An arginine on one of the target's helices pairs with both a glutamate and an aspartate of our starting binder, beside a patch of alanines, serines and prolines. The target is a helix-turn-helix transcriptional regulator from Actinomycetes, possibly just one domain of it, and its partner is an 83-residue minibinder. Every structure and every change in binding here comes from a model's prediction of the interface, and none is measured.

Here is the target: MDRLAGTLLTSASTLFTRFKQTTGMSPAQYLKRARLGEARRRMVVLGETAARAATAVGYRSASHFSRDYREAYGRPPAEDAAGVREAFAAVG

And here is the starting binder: MPLTIEEIAEQVVEAGKEGRWEEVAELVKHLPDSPKPVEVARKARTPEGRAKMAEAIKDAVELIEDGFSPVDALENFLNELEQ

Folding the sequences together gives this model.
Amino acid sequence: MDRLAGTLLTSASTLFTRFKQTTGMSPAQYLKRARLGEARRRMVVLGETAARAATAVGYRSASHFSRDYREAYGRPPAEDAAGVREAFAAVG
Amino acid sequence: MPLTIEEIAEQVVEAGKEGRWEEVAELVKHLPDSPKPVEVARKARTPEGRAKMAEAIKDAVELIEDGFSPVDALENFLNELEQ
Repeated sequence: MDRLAGTLLTSASTLFTRFKQTTGMSPAQYLKRARLGEARRRMVVLGETAARAATAVGYRSASHFSRDYREAYGRPPAEDAAGVREAFAAVG
Repeated sequence: MPLTIEEIAEQVVEAGKEGRWEEVAELVKHLPDSPKPVEVARKARTPEGRAKMAEAIKDAVELIEDGFSPVDALENFLNELEQ
């Protein structure tokens, strides 16, 4: 692994840099955003509670989920989901 | 008139906000199917354990402010004490 990783490290470092140049974020940040996006979809579309959505996307801590979610979307998860539902009701 | 799980969760958070850690430990004993009452009671007896409980209570309060149920907040509290 270390010898292959030496070659892959050069290649992986280049791929990491290209990924960040292309997407504007590291692979880890991108994965976190994808998880939070799926949790948001679960809460908004499927009606799951914030705690259930957090578990479904791999968070072991509701507190960490809530903080990450606020960082990504600017609002706590339950509040965000309720706000979207209220916006739809106001249009209807 | 036994307390419901939701009532226990509300009282745990309230007692924890005031630093009443022995009351928190006593309340947790009434949870059905909980493996954690001994750990909570043990932590309540030491300064290090009480500091950890205080950190966990801050997180539980934040969750309630964020719209999580008291039961979810209690579960988060207990899980953080497993560390």

That arginine is target Arg70. The binder approaches the site with its fourth and fifth helices and the loop between them. Every edit is to the binder, and each mutant is built on, and compared with, the best design so far.

We begin with p.Met1Ser, which ranks higher. Neither methionine nor serine makes steady contact with the target from this end of the chain, so the contacts don't explain the gain. The serine is carried forward.

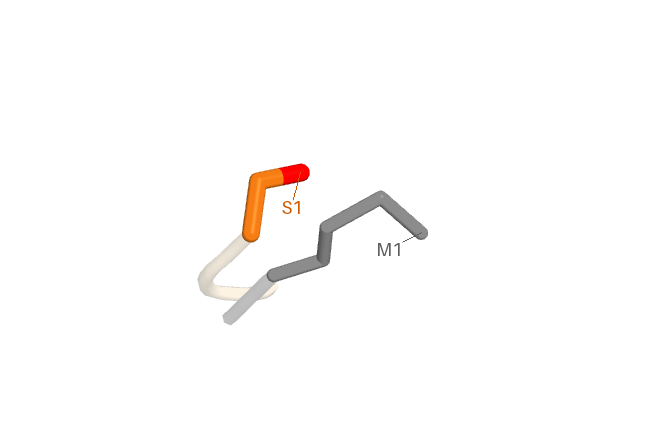
The p.Met1Ser edit, with the old side chain gray and the new one orange; target residues, blue in these close-ups, are too distant to appear here. Dashes in these pictures mark polar contacts in a single prediction; the text counts only contacts that most of the models share.

With p.Asp72Asn, predicted affinity falls sharply. The aspartate, on the fifth helix, rests against target Ala51, whereas the asparagine mutant cannot be placed reliably. The two side chains are nearly the same size, which suggests that charge or hydrogen-bonding pattern matters. We keep the aspartate.

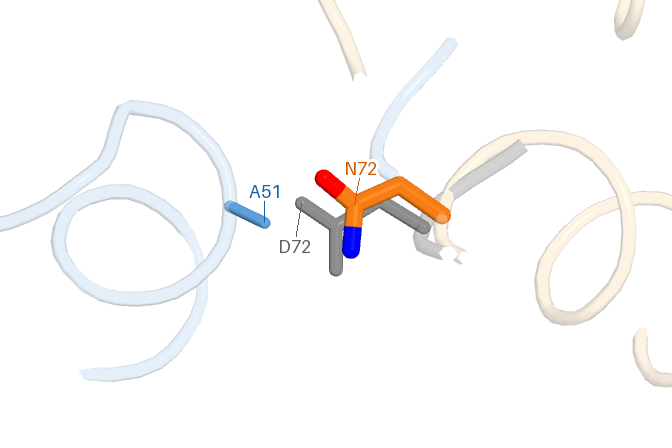
The p.Asp72Asn edit beside target Ala51.

Next comes p.Phe68Tyr, and it ranks far lower. The phenylalanine reaches from the binder's loop to target Ala50, Ala51, Ser66 and Pro77. Add a hydroxyl, and no convincing complex emerges, perhaps because this largely nonpolar patch is particular about shape and polarity.

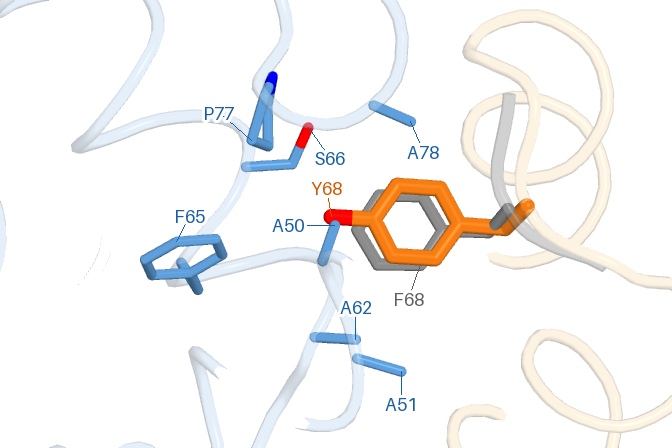
The p.Phe68Tyr edit among target Ala50, Ala51, Ser66, Pro77 and their neighbours.

The edit p.Asp59Glu is predicted to weaken binding greatly. From the fourth helix, aspartate touches target Ser63 and forms a salt bridge with target Arg67. Glutamate keeps the charge, yet the binder's placement becomes uncertain, so the shorter reach probably matters.

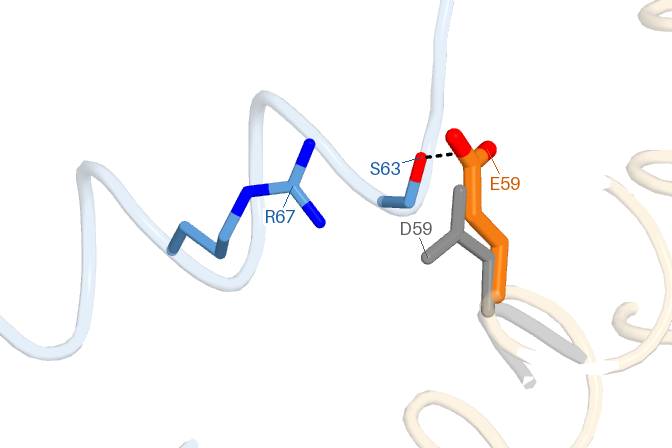
The p.Asp59Glu edit with target Ser63 and Arg67.

For p.Leu63Gln, the predicted effect is strongly negative. Leucine, one turn along the same helix, lies against target Ala62, while glutamine yields no dependable arrangement. A flexible, polar side chain may fit poorly against that alanine's methyl group.

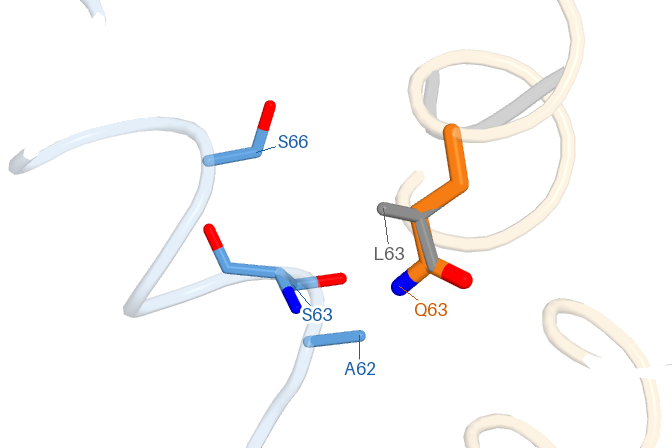
The p.Leu63Gln mutant laid onto the earlier pose, near target Ala62, Ser63 and Ser66.

What about p.Leu63Ile? It ranks far lower. Leucine's contact with target Ala62 gives way to an uncertain complex, although isoleucine is as large and as greasy. Its branch sits closer to the backbone, which points to a requirement for shape. Leucine stays.

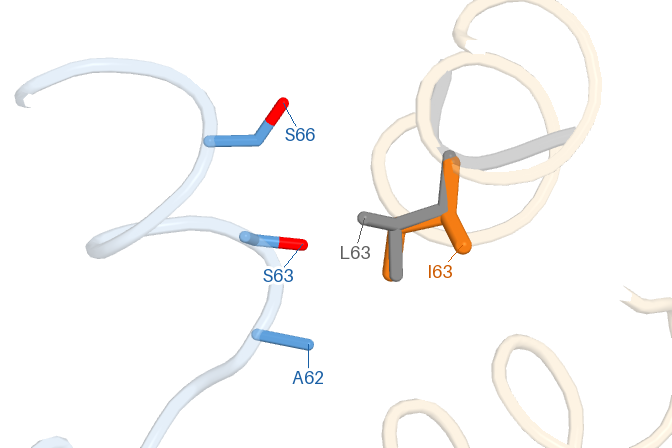
The p.Leu63Ile mutant overlaid on the earlier pose, with target Ala62, Ser63 and Ser66.

Now p.Pro37Lys and p.Asn79Tyr arrive together, and predicted affinity rises. Binder position 37, on the third helix, has no steady target contact before or after. On the fifth helix, Asn79 had none either, but tyrosine leans on Arg60 and Ser61 in a target loop, and binder Asn76 gains a hydrogen bond to that serine. The ring plausibly extends the interface, though we cannot assign the gain to either edit alone. Both join the best design so far.

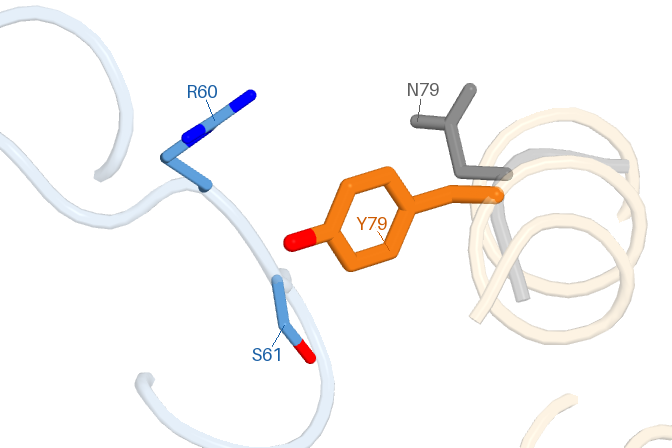
The p.Asn79Tyr edit beside target Arg60 and Ser61.

The mutant p.Leu63Phe is predicted to weaken binding substantially. Leucine at this stage touches target Ala62 and Ser63, and with phenylalanine the model finds no trustworthy fit. The larger ring, too, seems the wrong shape for this spot.

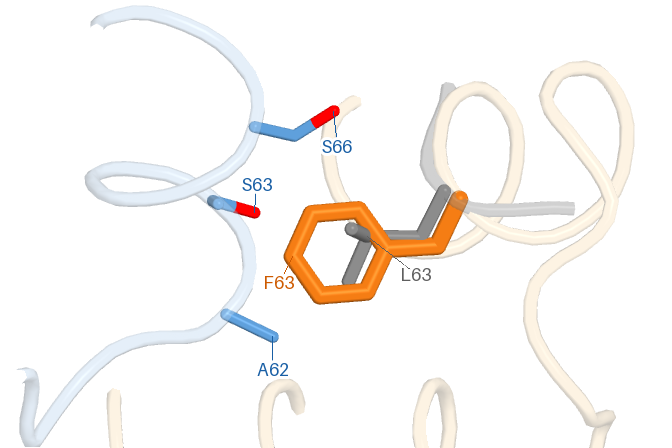
The p.Leu63Phe mutant set onto the earlier pose, facing target Ala62, Ser63 and Ser66.

Take p.Tyr79Trp, and predicted affinity falls steeply. Tyrosine lies along target Arg60 and Ser61, but tryptophan leaves the docking in doubt. Being aromatic is apparently not enough, and the extra bulk or the missing hydroxyl could be responsible.

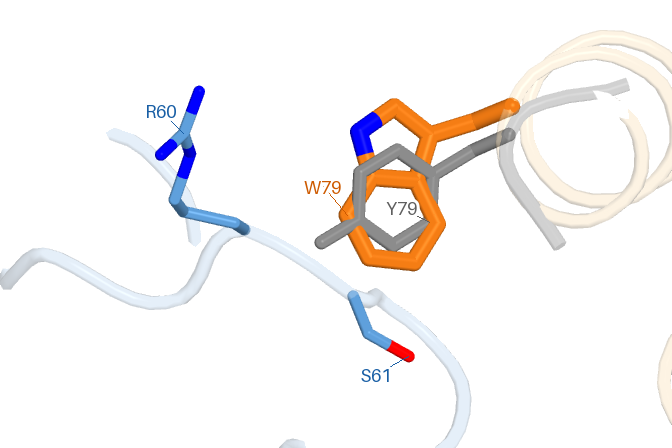
The p.Tyr79Trp edit next to target Arg60 and Ser61.

Back in the loop, p.Phe68Leu ranks far lower. Phenylalanine now contacts target Ala62 as well as Ala50, Ala51, Ser66 and Pro77, whereas the leucine mutant has no reliable placement. A smaller, branched side chain may be unable to span what the flat ring covers.

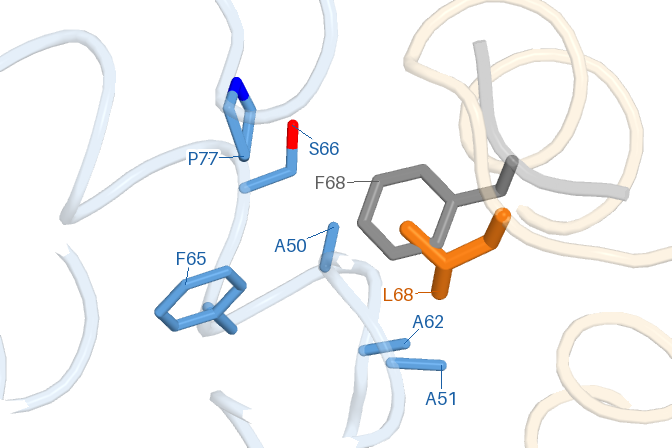
The p.Phe68Leu edit amid target Ala50, Ala51, Ala62, Phe65, Ser66 and Pro77.

Next door, the predicted effect of p.Gly67Met is heavily negative. Glycine only grazes target Ala78, and with methionine the complex is unresolved. So slight a contact explains little. The loop may need backbone angles that glycine adopts easily, or it may lack room for a side chain.

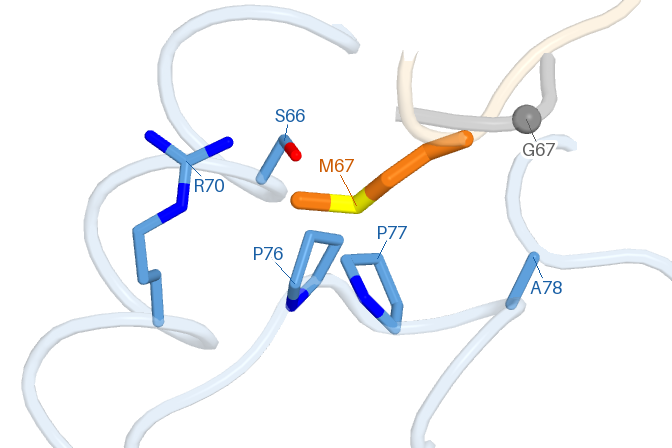
The p.Gly67Met mutant laid onto the earlier pose, near target Ser66, Arg70, Pro76, Pro77 and Ala78.

Combining p.Phe68Glu with p.Tyr79Met gives a mutant that ranks far lower. It removes both the ring on the target's alanine-rich patch and the ring against target Arg60 and Ser61, and no credible docking remains. Burying a carboxylate is likely to be costly, but the edits' effects cannot be separated.

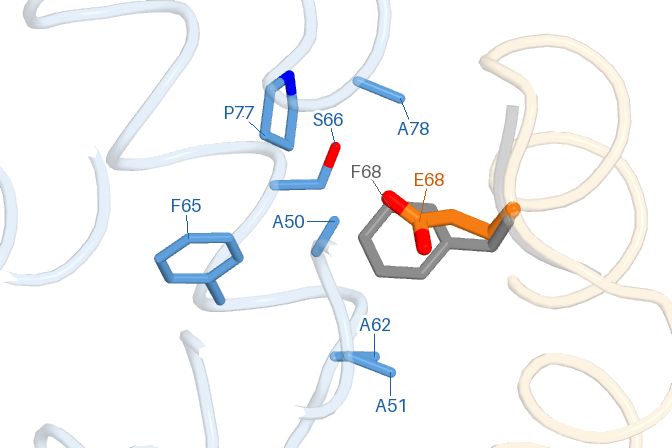
The p.Phe68Glu edit overlaid on the earlier pose, among target residues including Ala50, Ala51, Ala62, Ser66 and Pro77.

With p.Tyr79Lys, predicted affinity falls. Where tyrosine rested on target Arg60 and Ser61, lysine just brushes the arginine. Binder Asn76 also loses its hydrogen bond to target Ser61, and binder Phe68 loses touch with target Ala62. Tyrosine, which we retain, may therefore help seat the neighbouring contacts.

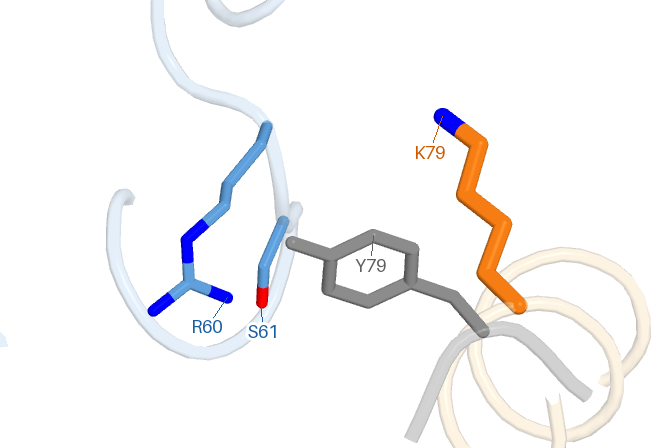
The p.Tyr79Lys edit with target Arg60 and Ser61.

The pair p.Asp66Leu and p.Glu80Asp is predicted to weaken binding severely. Binder Asp66, on the fourth helix, hydrogen-bonds to target Ser66, forms a salt bridge with target Arg70 and touches target Pro76. Binder Glu80, on the fifth, only skims target Ser61 and Ser63. The mutant cannot be positioned with confidence. Leucine's inability to make those polar contacts is a plausible cause, though this pair doesn't isolate it.

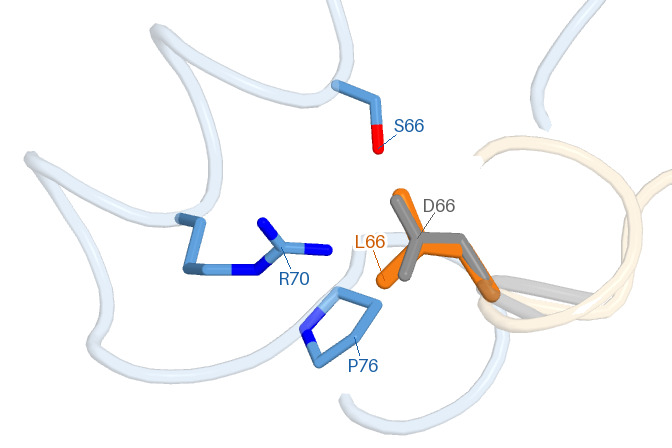
The p.Asp66Leu edit set onto the earlier pose, by target Ser66, Arg70 and Pro76.

The single edit p.Asp66Asn ranks far lower. Aspartate's contacts with target Ser66, Arg70 and Pro76 give way to an ill-defined complex. Asparagine has a similar size and can hydrogen-bond, but it cannot form a salt bridge, so the negative charge appears important.

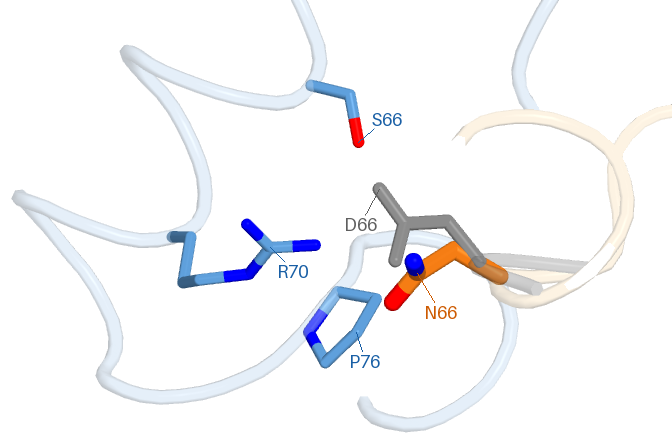
The p.Asp66Asn mutant laid onto the earlier pose, with target Ser66, Arg70 and Pro76.

For p.Phe68Met, predicted affinity falls a long way. Methionine is hydrophobic and adaptable, yet it finds no assured seat on the target alanines, Ser66 and Pro77 that phenylalanine covers. Taken together, the variants here suggest a need for a flat, wholly nonpolar ring.

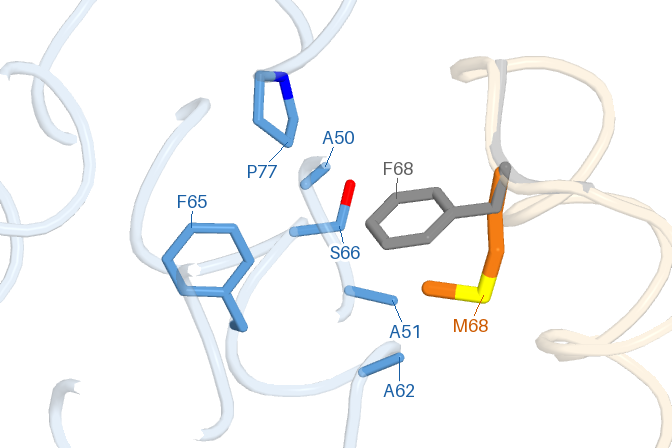
The p.Phe68Met edit among target Ala50, Ala51, Ala62, Phe65, Ser66 and Pro77.

On the fourth helix, p.Glu62Gln is predicted to strengthen binding. Glutamate's salt bridge with target Arg70 becomes a glancing contact, and binder Asn76 loses a hydrogen bond to target Ser63. These losses don't explain the gain, although the bridge may be dispensable because binder Asp66 already engages that arginine. Glutamine enters the best design so far.

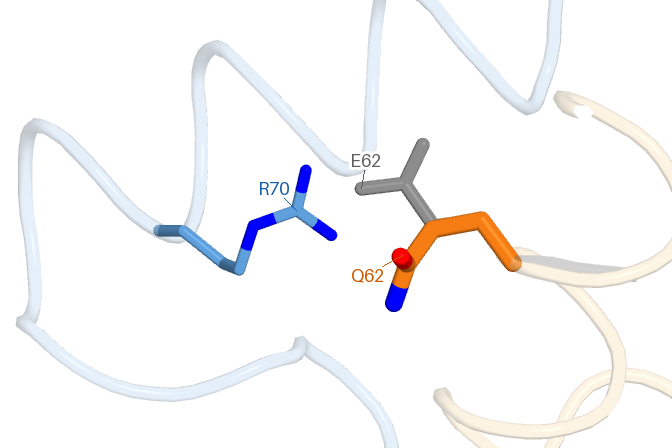
The p.Glu62Gln edit beside target Arg70.

With p.Tyr79Glu, the predicted effect is strongly negative. Glutamate trades the ring's packing against target Arg60 and Ser61 for a salt bridge with the arginine, and binder Asn76 regains its hydrogen bond to target Ser63. Those polar gains apparently cannot replace the fit of tyrosine, so the edit is dropped.

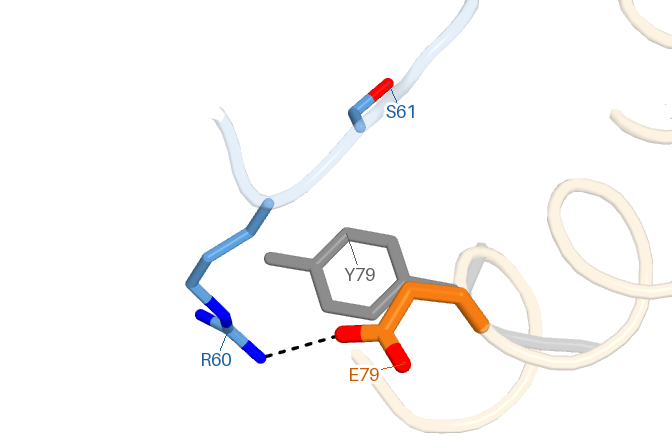
The p.Tyr79Glu edit facing target Arg60 and Ser61.

The best design overall carries p.Met1Ser, p.Pro37Lys, p.Glu62Gln and p.Asn79Tyr. It ranks far higher than the start, and its interface is predicted with confidence.

Its sequence is: SPLTIEEIAEQVVEAGKEGRWEEVAELVKHLPDSPKKVEVARKARTPEGRAKMAEAIKDAVQLIEDGFSPVDALENFLYELEQ

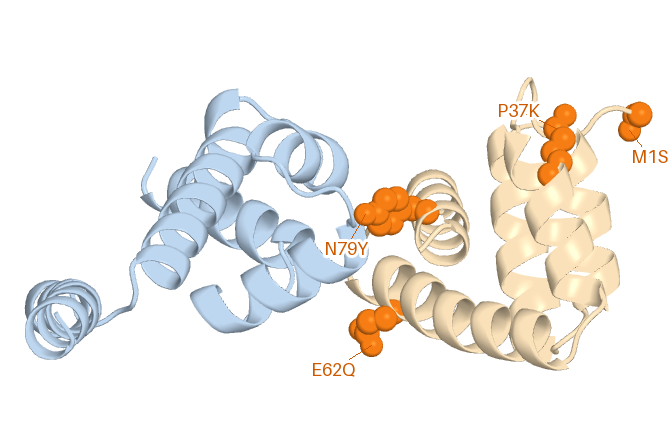
The whole final complex, with the target pale blue, the binder pale orange and the side chains that differ from the start as orange spheres.

So what does this target want? For packing, the predictions favor phenylalanine at binder position 68, over target Ala50, Ala51, Ala62, Ser66 and Pro77. They favor leucine at 63, against target Ala62 and Ser63, and tyrosine at 79, along target Arg60 and Ser61. For charge, they favor aspartates at binder positions 59 and 66, paired with target Arg67 and Arg70 respectively, and another at 72 beside target Ala51. Binder Asn76, never itself edited, supplies hydrogen bonds to target Ser61 and the backbone of target Ala62 and Ser63. Glycine is preferred to methionine at binder position 67, and neutral glutamine to glutamate at 62.

The predictions argue against neutralizing binder Asp66 or Asp72, lengthening Asp59, reshaping Leu63 or Phe68, or trading the ring of Tyr79 for a larger ring or a charge. At these positions, even a close chemical relative is predicted to be a poor substitute.